Researcher: The target is pyocin activator protein PrtN, from an unclassified Bradyrhizobium: MSNPELPDFLKGKIVCSPEDGMRAINAKRTKFYEILNAGELQSYMDGSRRQIVVASLVDYVRRRLDAGKSKAA

The starting antibody Fv, with heavy (HC) and light (LC) chains each numbered sequentially, is: VH: QVQLVQSGAEVKKPGASVKVSCRASGYSIIRHVTSWVRQAPGQGLEWMGWINALLDDTDYSQKLQGRVTMTTDTSTNTVYMELRTLQSDDTAVYYCARQQPYPLVSSPSDLIMVWGQGTTVTVSS VL: DVVMTQSPLSLPVTLGQPASISCRSSQSLVDSGGYNYLNWFQQGPGQSPRRLIYKASNRDSGVPDRFSGSGSGTDFTLKISRVEAEDVGVYYCMQDLQYPYTFGGGTKVEIK

This is the structural model for those sequences.
């Protein structure tokens, strides 16, 4: 299974804002924080700002695509 | 060949509901967000909302919040839009459209935005 | 909501001549990566809309190179270098930076 490519606005970034993360997976805020709080993404606090590990977004999308294929089979 | 085929025209009375189907072929609806856009006679385009089948997530325009529901059936690769409590100003052509919803999914075919043929809904007493 | 304003509303053109359509947004359409989330659509008579341009300047697959998009921030332009009869229809800009996605009011292109 090929890995999702990073969008241009994330290229070269190791971390991103929650807002950039929402855009990367096309999630509204409430859904994004459900995913985050369920432990599906890696993040940490940089002062008062949460940073999302970009690689974890890629991994999450891959897991969801794989799960969707299994359920549809 | 990527294609979206919508259900046929509907005539409804005020207060009724309509459910329009949008069947995708040539791709899986789980890989793309599907938007719904409507166009009243002689008017421009109005975005209604989107459904993200990958995340089981939706978002609707504030104007339609509470009256619209979008769902999917992945076994038939179909997206549905239901609009309830219809009024005469809901008369429009309703389009489904595949948008580029996952910046993390990028291939040439995934970048192409594809529209359904439209479904005319007429609300009259 | 982001208001999208198109001009002109009607654009009669002579075959073979250039055409230019303007779109302004009430807010910047630039994301954190510097990309402009502005799209152009074409809707021929009795047809579904078709995307021509995405991210301000990228032509969609199969779109003739006589169509080009330019602009940044709040001011954007669609140009047709040499209008052909098949280009008749209504053109819409749309922003997809933030919800709700919003369209311009449209520009009707017709042959005079």
């Amino acid at each position: 299974m090929s890995n999702p490519e990073l969008p241009d606005f994330l290229k070269g970034k190791i971390v991103c804002s929650p807002e950039d993360g929402m855009r990367a997976i096309n999630a509204k805020r409430t859904k994004f924080y459900e995913i985050l709080n369920a432990g599906e993404l890696q993040s940490y606090m940089d002062g008062s700002r949460r940073q999302i590990v970009v690689a974890s977004l890629v991994d999450y999308v891959r897991r969801r695509l794989d799960a969707g294929k299994s359920k549809a089979a | 060949q990527v294609q979206l085929v919508q259900s046929g025209a509907e005539v409804k009375k005020p207060g009724a509901s309509v459910k329009v189907s949008c069947r995708a072929s040539g791709y899986s609806i789980i890989r793309h967000v599907t938007s719904w856009v409507r166009q009243a006679p002689g008017q421009g385009l109005e975005w209604m909302g989107w459904i993200n089948a990958l995340l089981d997530d939706t978002d609707y325009s504030q104007k339609l919040q509470g009256r619209v529901t979008m769902t999917t059936d992945t076994s038939t690769n179909t997206v549905y839009m239901e609009l309830r409590t219809l009024q005469s100003d809901d008369t429009a052509v309703y389009y489904c459209a595949r948008q580029q919803p996952y910046p993390l999914v990028s291939s040439p075919s995934d970048l192409i935005m594809v529209w359904g043929q439209g479904t005319t809904v007429t609300v009259s007493s | 909501d982001v208001v999208m304003t198109q001009s002109p509303l009607s654009l009669p053109v002579t075959l073979g001549q250039p055409a230019s359509i303007s779109c302004r947004s009430s807010q910047s359409l630039v994301d954190s990566g510097g990309y402009n989330y502005l799209n152009w659509f074409q809707q021929g008579p009795g047809q579904s809309p078709r995307r021509l341009i995405y991210k301000a300047s990228n032509r969609d697959s199969g779109v003739p190179d006589r169509f080009s998009g330019s602009g940044s921030g709040t001011d954007f332009t669609l140009k047709i270098s040499r209008v052909e009869a098949e280009d008749v229809g209504v053109y819409y800009c749309m922003q997809d930076l933030q919800y709700p996605y919003t369209f311009g009011g449209g520009t009707k292109v017709e042959i005079k």

Modeller: All structures and outcomes here are computed, and none is confirmed by experiment.

Researcher: After HC I30->Q and HC D57->E, does the binder bind more or less avidly?

Modeller: Less avidly, the predictions say. HC I30 rests against target G68, which glutamine only grazes. The longer glutamate keeps the hydrogen bond to target K28's backbone but loses the salt bridge to that lysine. Either mutation could be responsible.

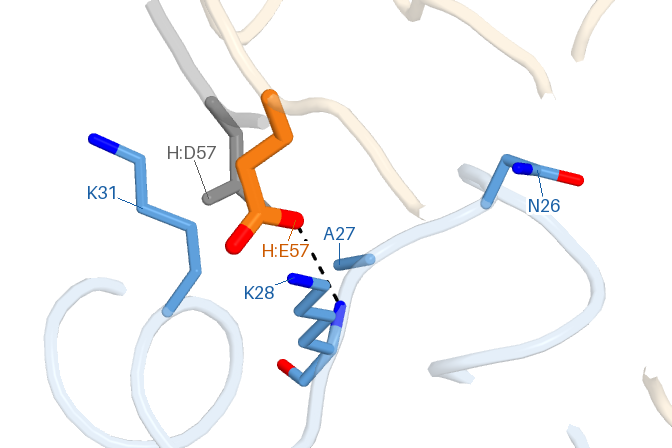
HC D57->E near target K28 and K31, with the old side chain gray, the new one orange and target residues blue. Throughout, dashed lines are the polar contacts of just the one model drawn; the text counts only contacts that most of the models share.

Researcher: Would HC N52->D disrupt binding?

Modeller: Yes, predicted binding is severely disrupted. HC N52 hydrogen-bonds to the backbone of target I25 and N26. Aspartate loses both bonds, probably because it cannot donate hydrogen bonds as the amide can. Neighbouring HC L55 also leaves target I25 and I35.

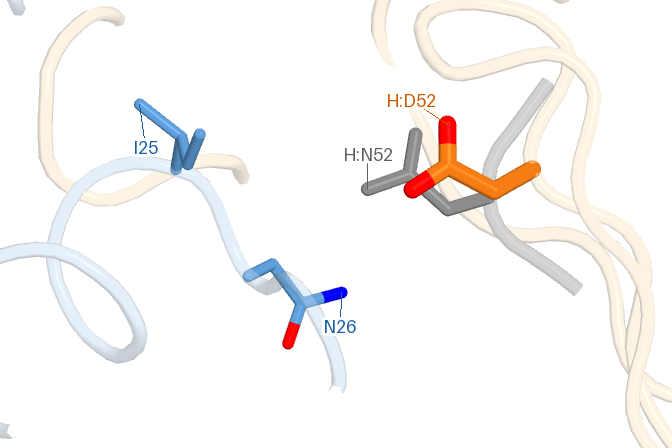
HC N52->D beside target I25 and N26.

Researcher: If LC Y35->F went in, would the complex be more or less stable?

Modeller: More stable, as modelled, so this candidate becomes the running best. Both rings lie against target D8 and F9, so the contacts don't explain the gain, though the hydroxyl appears dispensable.

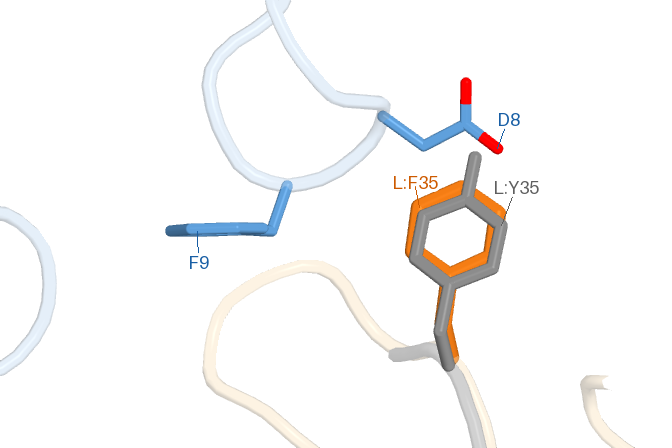
LC Y35->F beside target D8 and F9.

Researcher: Is the candidate with HC L104->I and HC V105->L predicted to bind more strongly?

Modeller: No, far more weakly than the running best. Both new residues keep or add nonpolar contact with target V61, and they form backbone hydrogen bonds to target A24 and E5, respectively. But HC N52 and HC L55 lose their hold on target I25, and HC D57 its backbone bond to target K28. Reshaping CDR-H3 may unsettle CDR-H2.

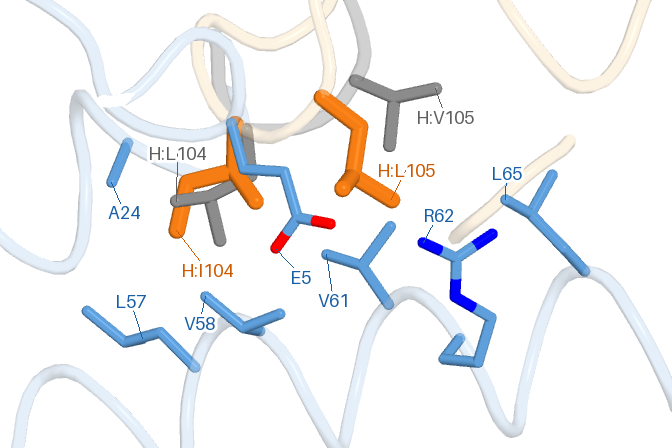
HC L104->I and HC V105->L with target E5, A24, V58, V61 and R62.

Researcher: After HC N52->P and LC Y99->K, is binding more or less avid?

Modeller: Much less avid, by prediction. Proline touches target N26 but cannot replace asparagine's two bonds to the target backbone. Lysine gives up LC Y99's hydrogen bond to target N26 and finds no lasting partner. Both mutations strip bonds from the same spot.

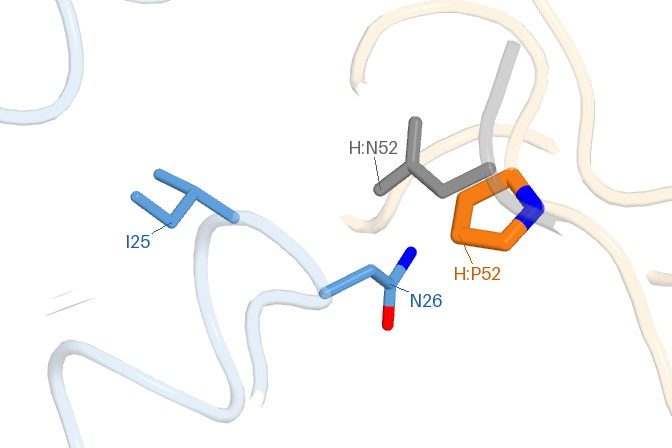
HC N52->P beside target I25 and N26.

Researcher: Would LC F35->N disrupt binding?

Modeller: Yes, it is expected to weaken. The small, polar asparagine loses the ring's contact with target D8 and F9. The LC K55 salt bridge to target D8 and the LC S32 bond to target D20 also go, suggesting the ring steadies this whole patch.

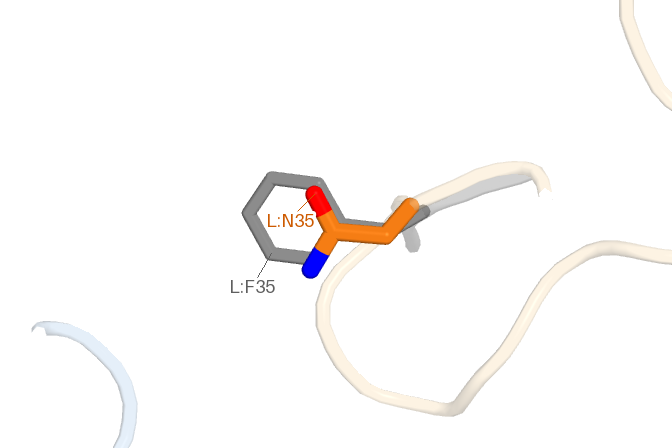
LC F35->N, with the old binder overlaid on the new pose and no target residue near enough to draw.

Researcher: With HC Y102->L, would the complex be more or less stable?

Modeller: About equally stable in the model, so the running best stands. This CDR-H3 residue trades contact with target I25 for target N26, and apparently needs no ring.

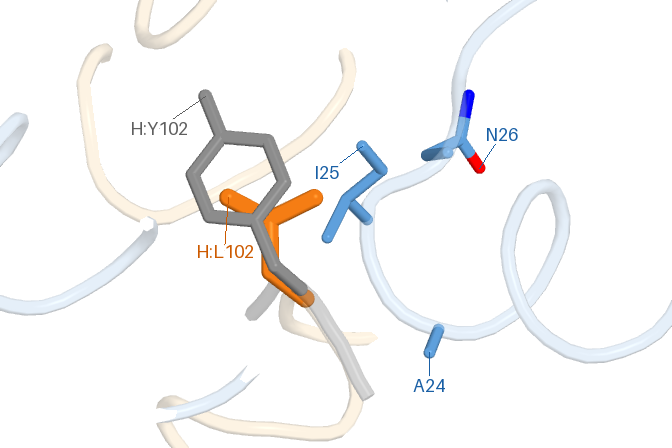
HC Y102->L near target A24, I25 and N26.

Researcher: Is the LC S32->I candidate predicted to bind more strongly?

Modeller: No, more weakly. Serine's hydroxyl hydrogen-bonds to target D20, whereas isoleucine only brushes target D20 and K13. A nonpolar side chain seems a poor match for these charged neighbours.

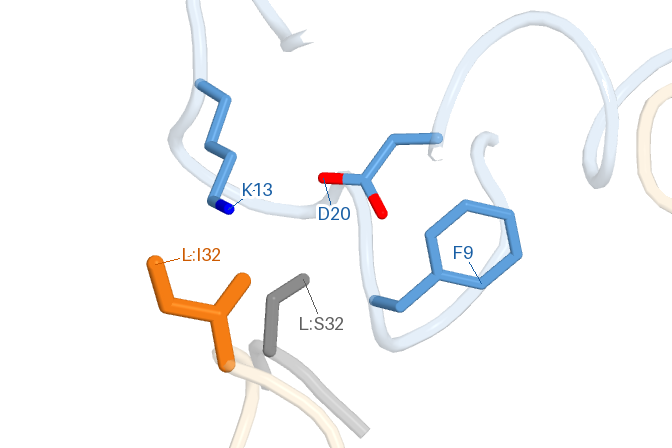
LC S32->I near target F9, K13 and D20.

Researcher: After HC T58->D and HC Y102->L, is binding more or less avid?

Modeller: More avid, as computed, and both mutations enter the running best. Aspartate keeps threonine's backbone bond to target K28 and adds a salt bridge to it. Leucine only skims target I25 and N26. Since HC Y102->L alone makes little difference, the new charge pair probably supplies the gain.

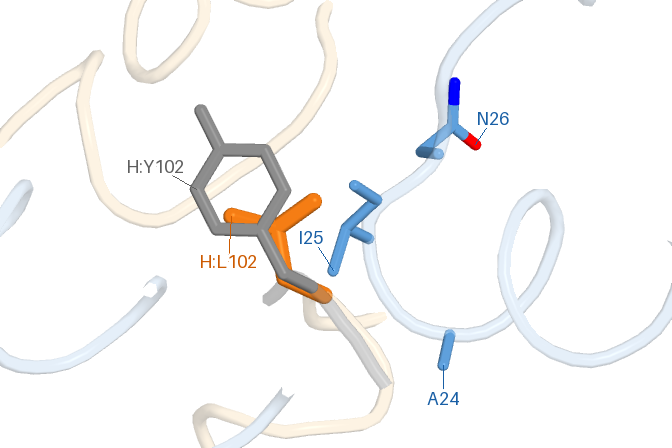
HC Y102->L near target A24, I25 and N26.

Researcher: Would HC L54->Y with LC K55->I disrupt binding?

Modeller: Yes, badly, according to the predictions. HC L54 lies against target R64 and L65. Tyrosine gains a bond to target I25's backbone but no longer packs against target R64. Uncharged isoleucine forfeits LC K55's salt bridge to target D8, and LC D31 loses its own to target R23. The two mutations' effects can't be separated.

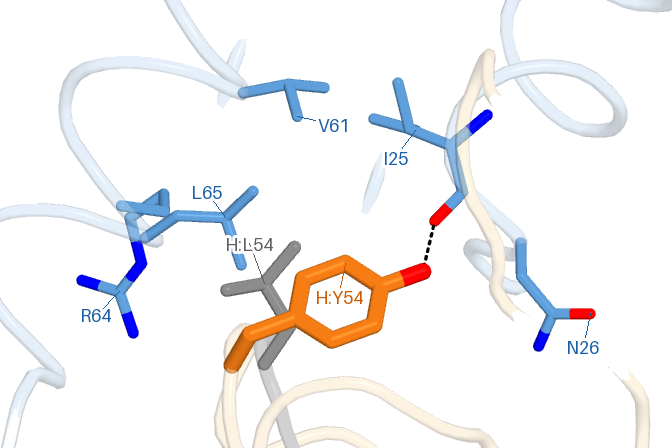
HC L54->Y among target I25, R64 and L65.

Researcher: If HC D59->Q and LC F35->V went in, would the complex be more or less stable?

Modeller: Far less stable, as modelled. Glutamine removes a negative charge beside target K28 and hardly reaches it. Valine loses the ring's contact with target D8, and LC S32 again lets go of target D20. Being nonpolar may not suffice at LC 35, though either mutation could contribute.

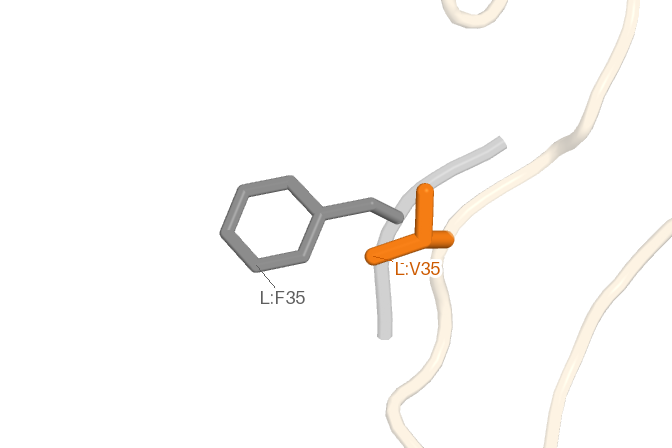
LC F35->V, with the old binder overlaid on the new pose and no target residue near enough to draw.

Researcher: Is the HC P103->L candidate predicted to bind more strongly?

Modeller: No, it appears comparable and isn't kept. Proline touches target P7 and A24, while leucine reaches target L6, P7, L57, V58 and V61. HC L104 meanwhile loses target L6, so the leucines may be sharing one hydrophobic patch with little net benefit.

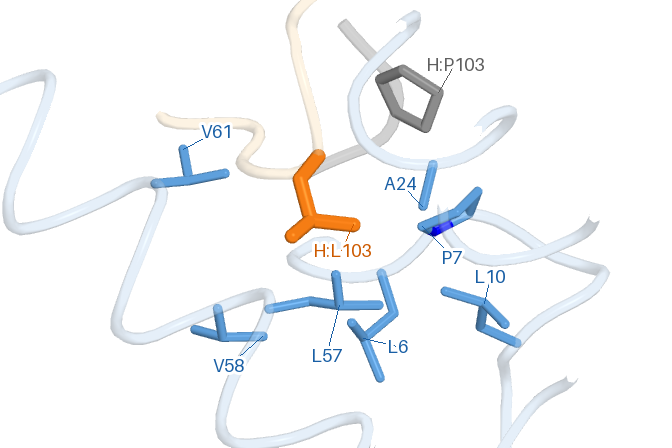
HC P103->L among target L6, P7, A24, L57, V58 and V61.

Researcher: After HC L54->D and LC Y37->W, is binding more or less avid?

Modeller: Far less avid, the model suggests. Aspartate gains a salt bridge to target R64 but abandons nonpolar target L65. Tryptophan lies against target F9 and R23 without tyrosine's hydrogen bond to the arginine. The salt bridges from LC D31 to target R23 and LC K55 to target D8 also break, so the new charge pair seems outweighed.

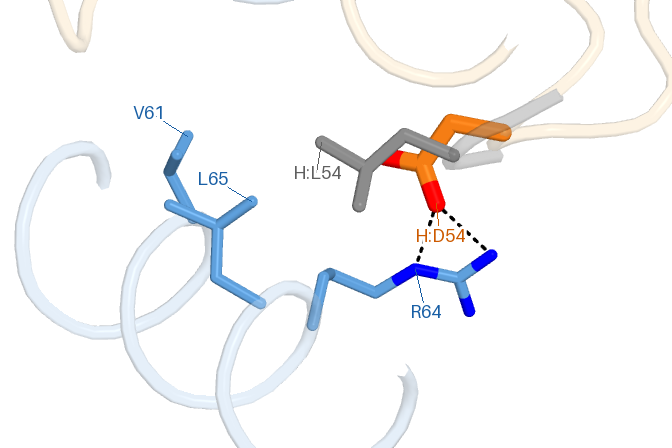
HC L54->D near target V61, R64 and L65.

Researcher: Would HC P101->I disrupt binding?

Modeller: No, predicted binding looks undisturbed, and the running best stays. Proline has no consistent target contact, and isoleucine reaches target N26. Nonpolar contact with that polar residue may be worth little.

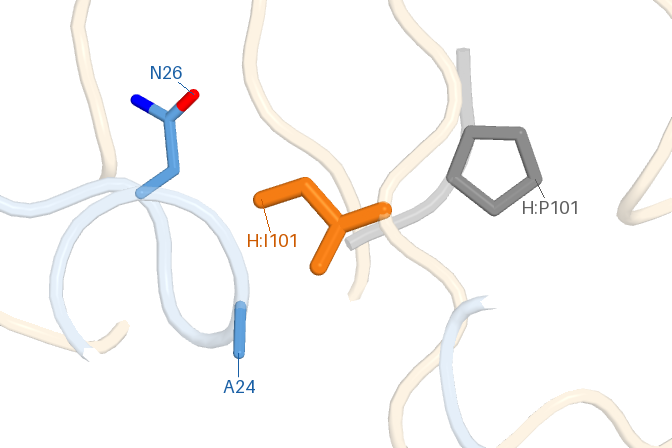
HC P101->I near target A24 and N26.

Researcher: With HC D59->N, would the complex be more or less stable?

Modeller: Less stable, by prediction. Both side chains touch target K28, but asparagine is neutral, so attraction to the lysine may matter even without a salt bridge. Light-chain links to target D8 and D20 also disappear.

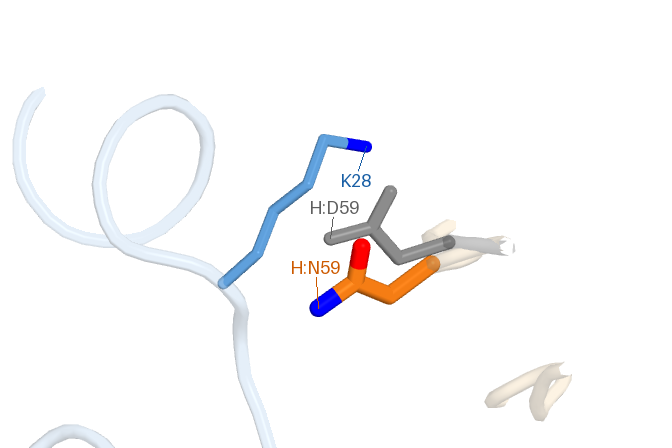
HC D59->N beside target K28.

Researcher: Is the LC Y37->Q candidate predicted to bind more strongly?

Modeller: Yes, and it becomes the running best. Glutamine retains the hydrogen bond to target R23 and also packs against it, perhaps because a slim, flexible amide fits alongside arginine more easily than a ring.

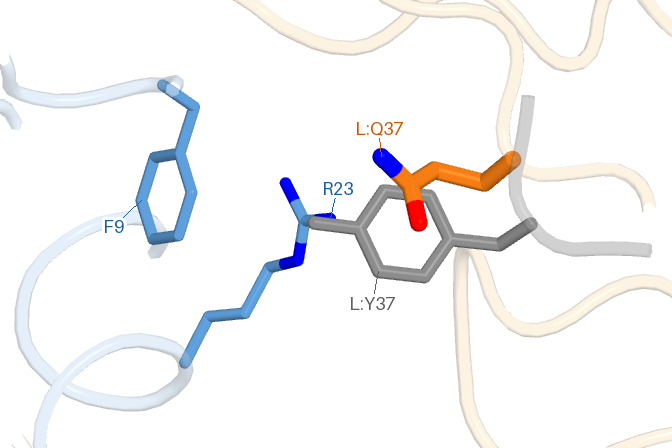
LC Y37->Q near target F9 and R23.

Researcher: Which design is best overall?

Modeller: The one carrying LC Y35->F, HC T58->D, HC Y102->L and LC Y37->Q. It is predicted to bind far better than the start, with a confidently modelled interface: VH: QVQLVQSGAEVKKPGASVKVSCRASGYSIIRHVTSWVRQAPGQGLEWMGWINALLDDDDYSQKLQGRVTMTTDTSTNTVYMELRTLQSDDTAVYYCARQQPLPLVSSPSDLIMVWGQGTTVTVSS VL: DVVMTQSPLSLPVTLGQPASISCRSSQSLVDSGGFNQLNWFQQGPGQSPRRLIYKASNRDSGVPDRFSGSGSGTDFTLKISRVEAEDVGVYYCMQDLQYPYTFGGGTKVEIK

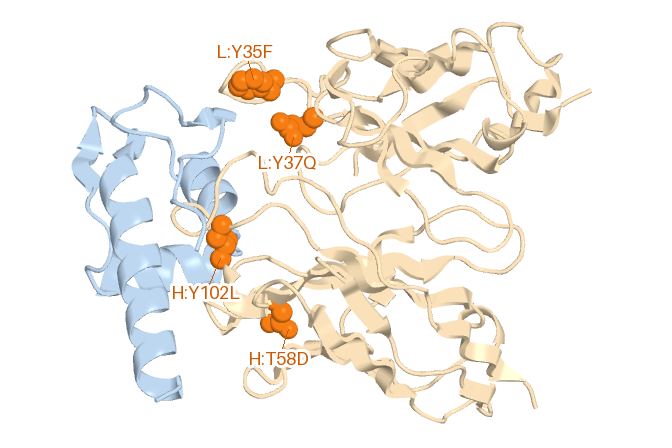
The final complex, with the target pale blue, the binder pale orange and side chains that differ from the start as orange spheres.

Researcher: What does this target want from a binder?

Modeller: In CDR-H2, the predictions favor aspartates at HC 57, 58 and 59 around target K28, and an asparagine at HC 52 bonding to the backbone of target I25 and N26. Leucines at HC 54, 55 and 104 supply nonpolar contact, though the evidence for HC 54 and 104 comes from paired mutations and HC 55 is never varied.

On the light chain, they favor phenylalanine at LC 35 against target D8 and F9, serine at LC 32 for target D20, and glutamine at LC 37 for target R23. The best design also keeps the LC D31 and LC K55 salt bridges and LC Y99's bond to target N26.

They disfavor putting an acid at HC 52, neutralizing HC 59, removing the LC 35 ring or making LC 32 nonpolar. Single nonpolar swaps at HC 101 to 103 are tolerated but bring no predicted gain.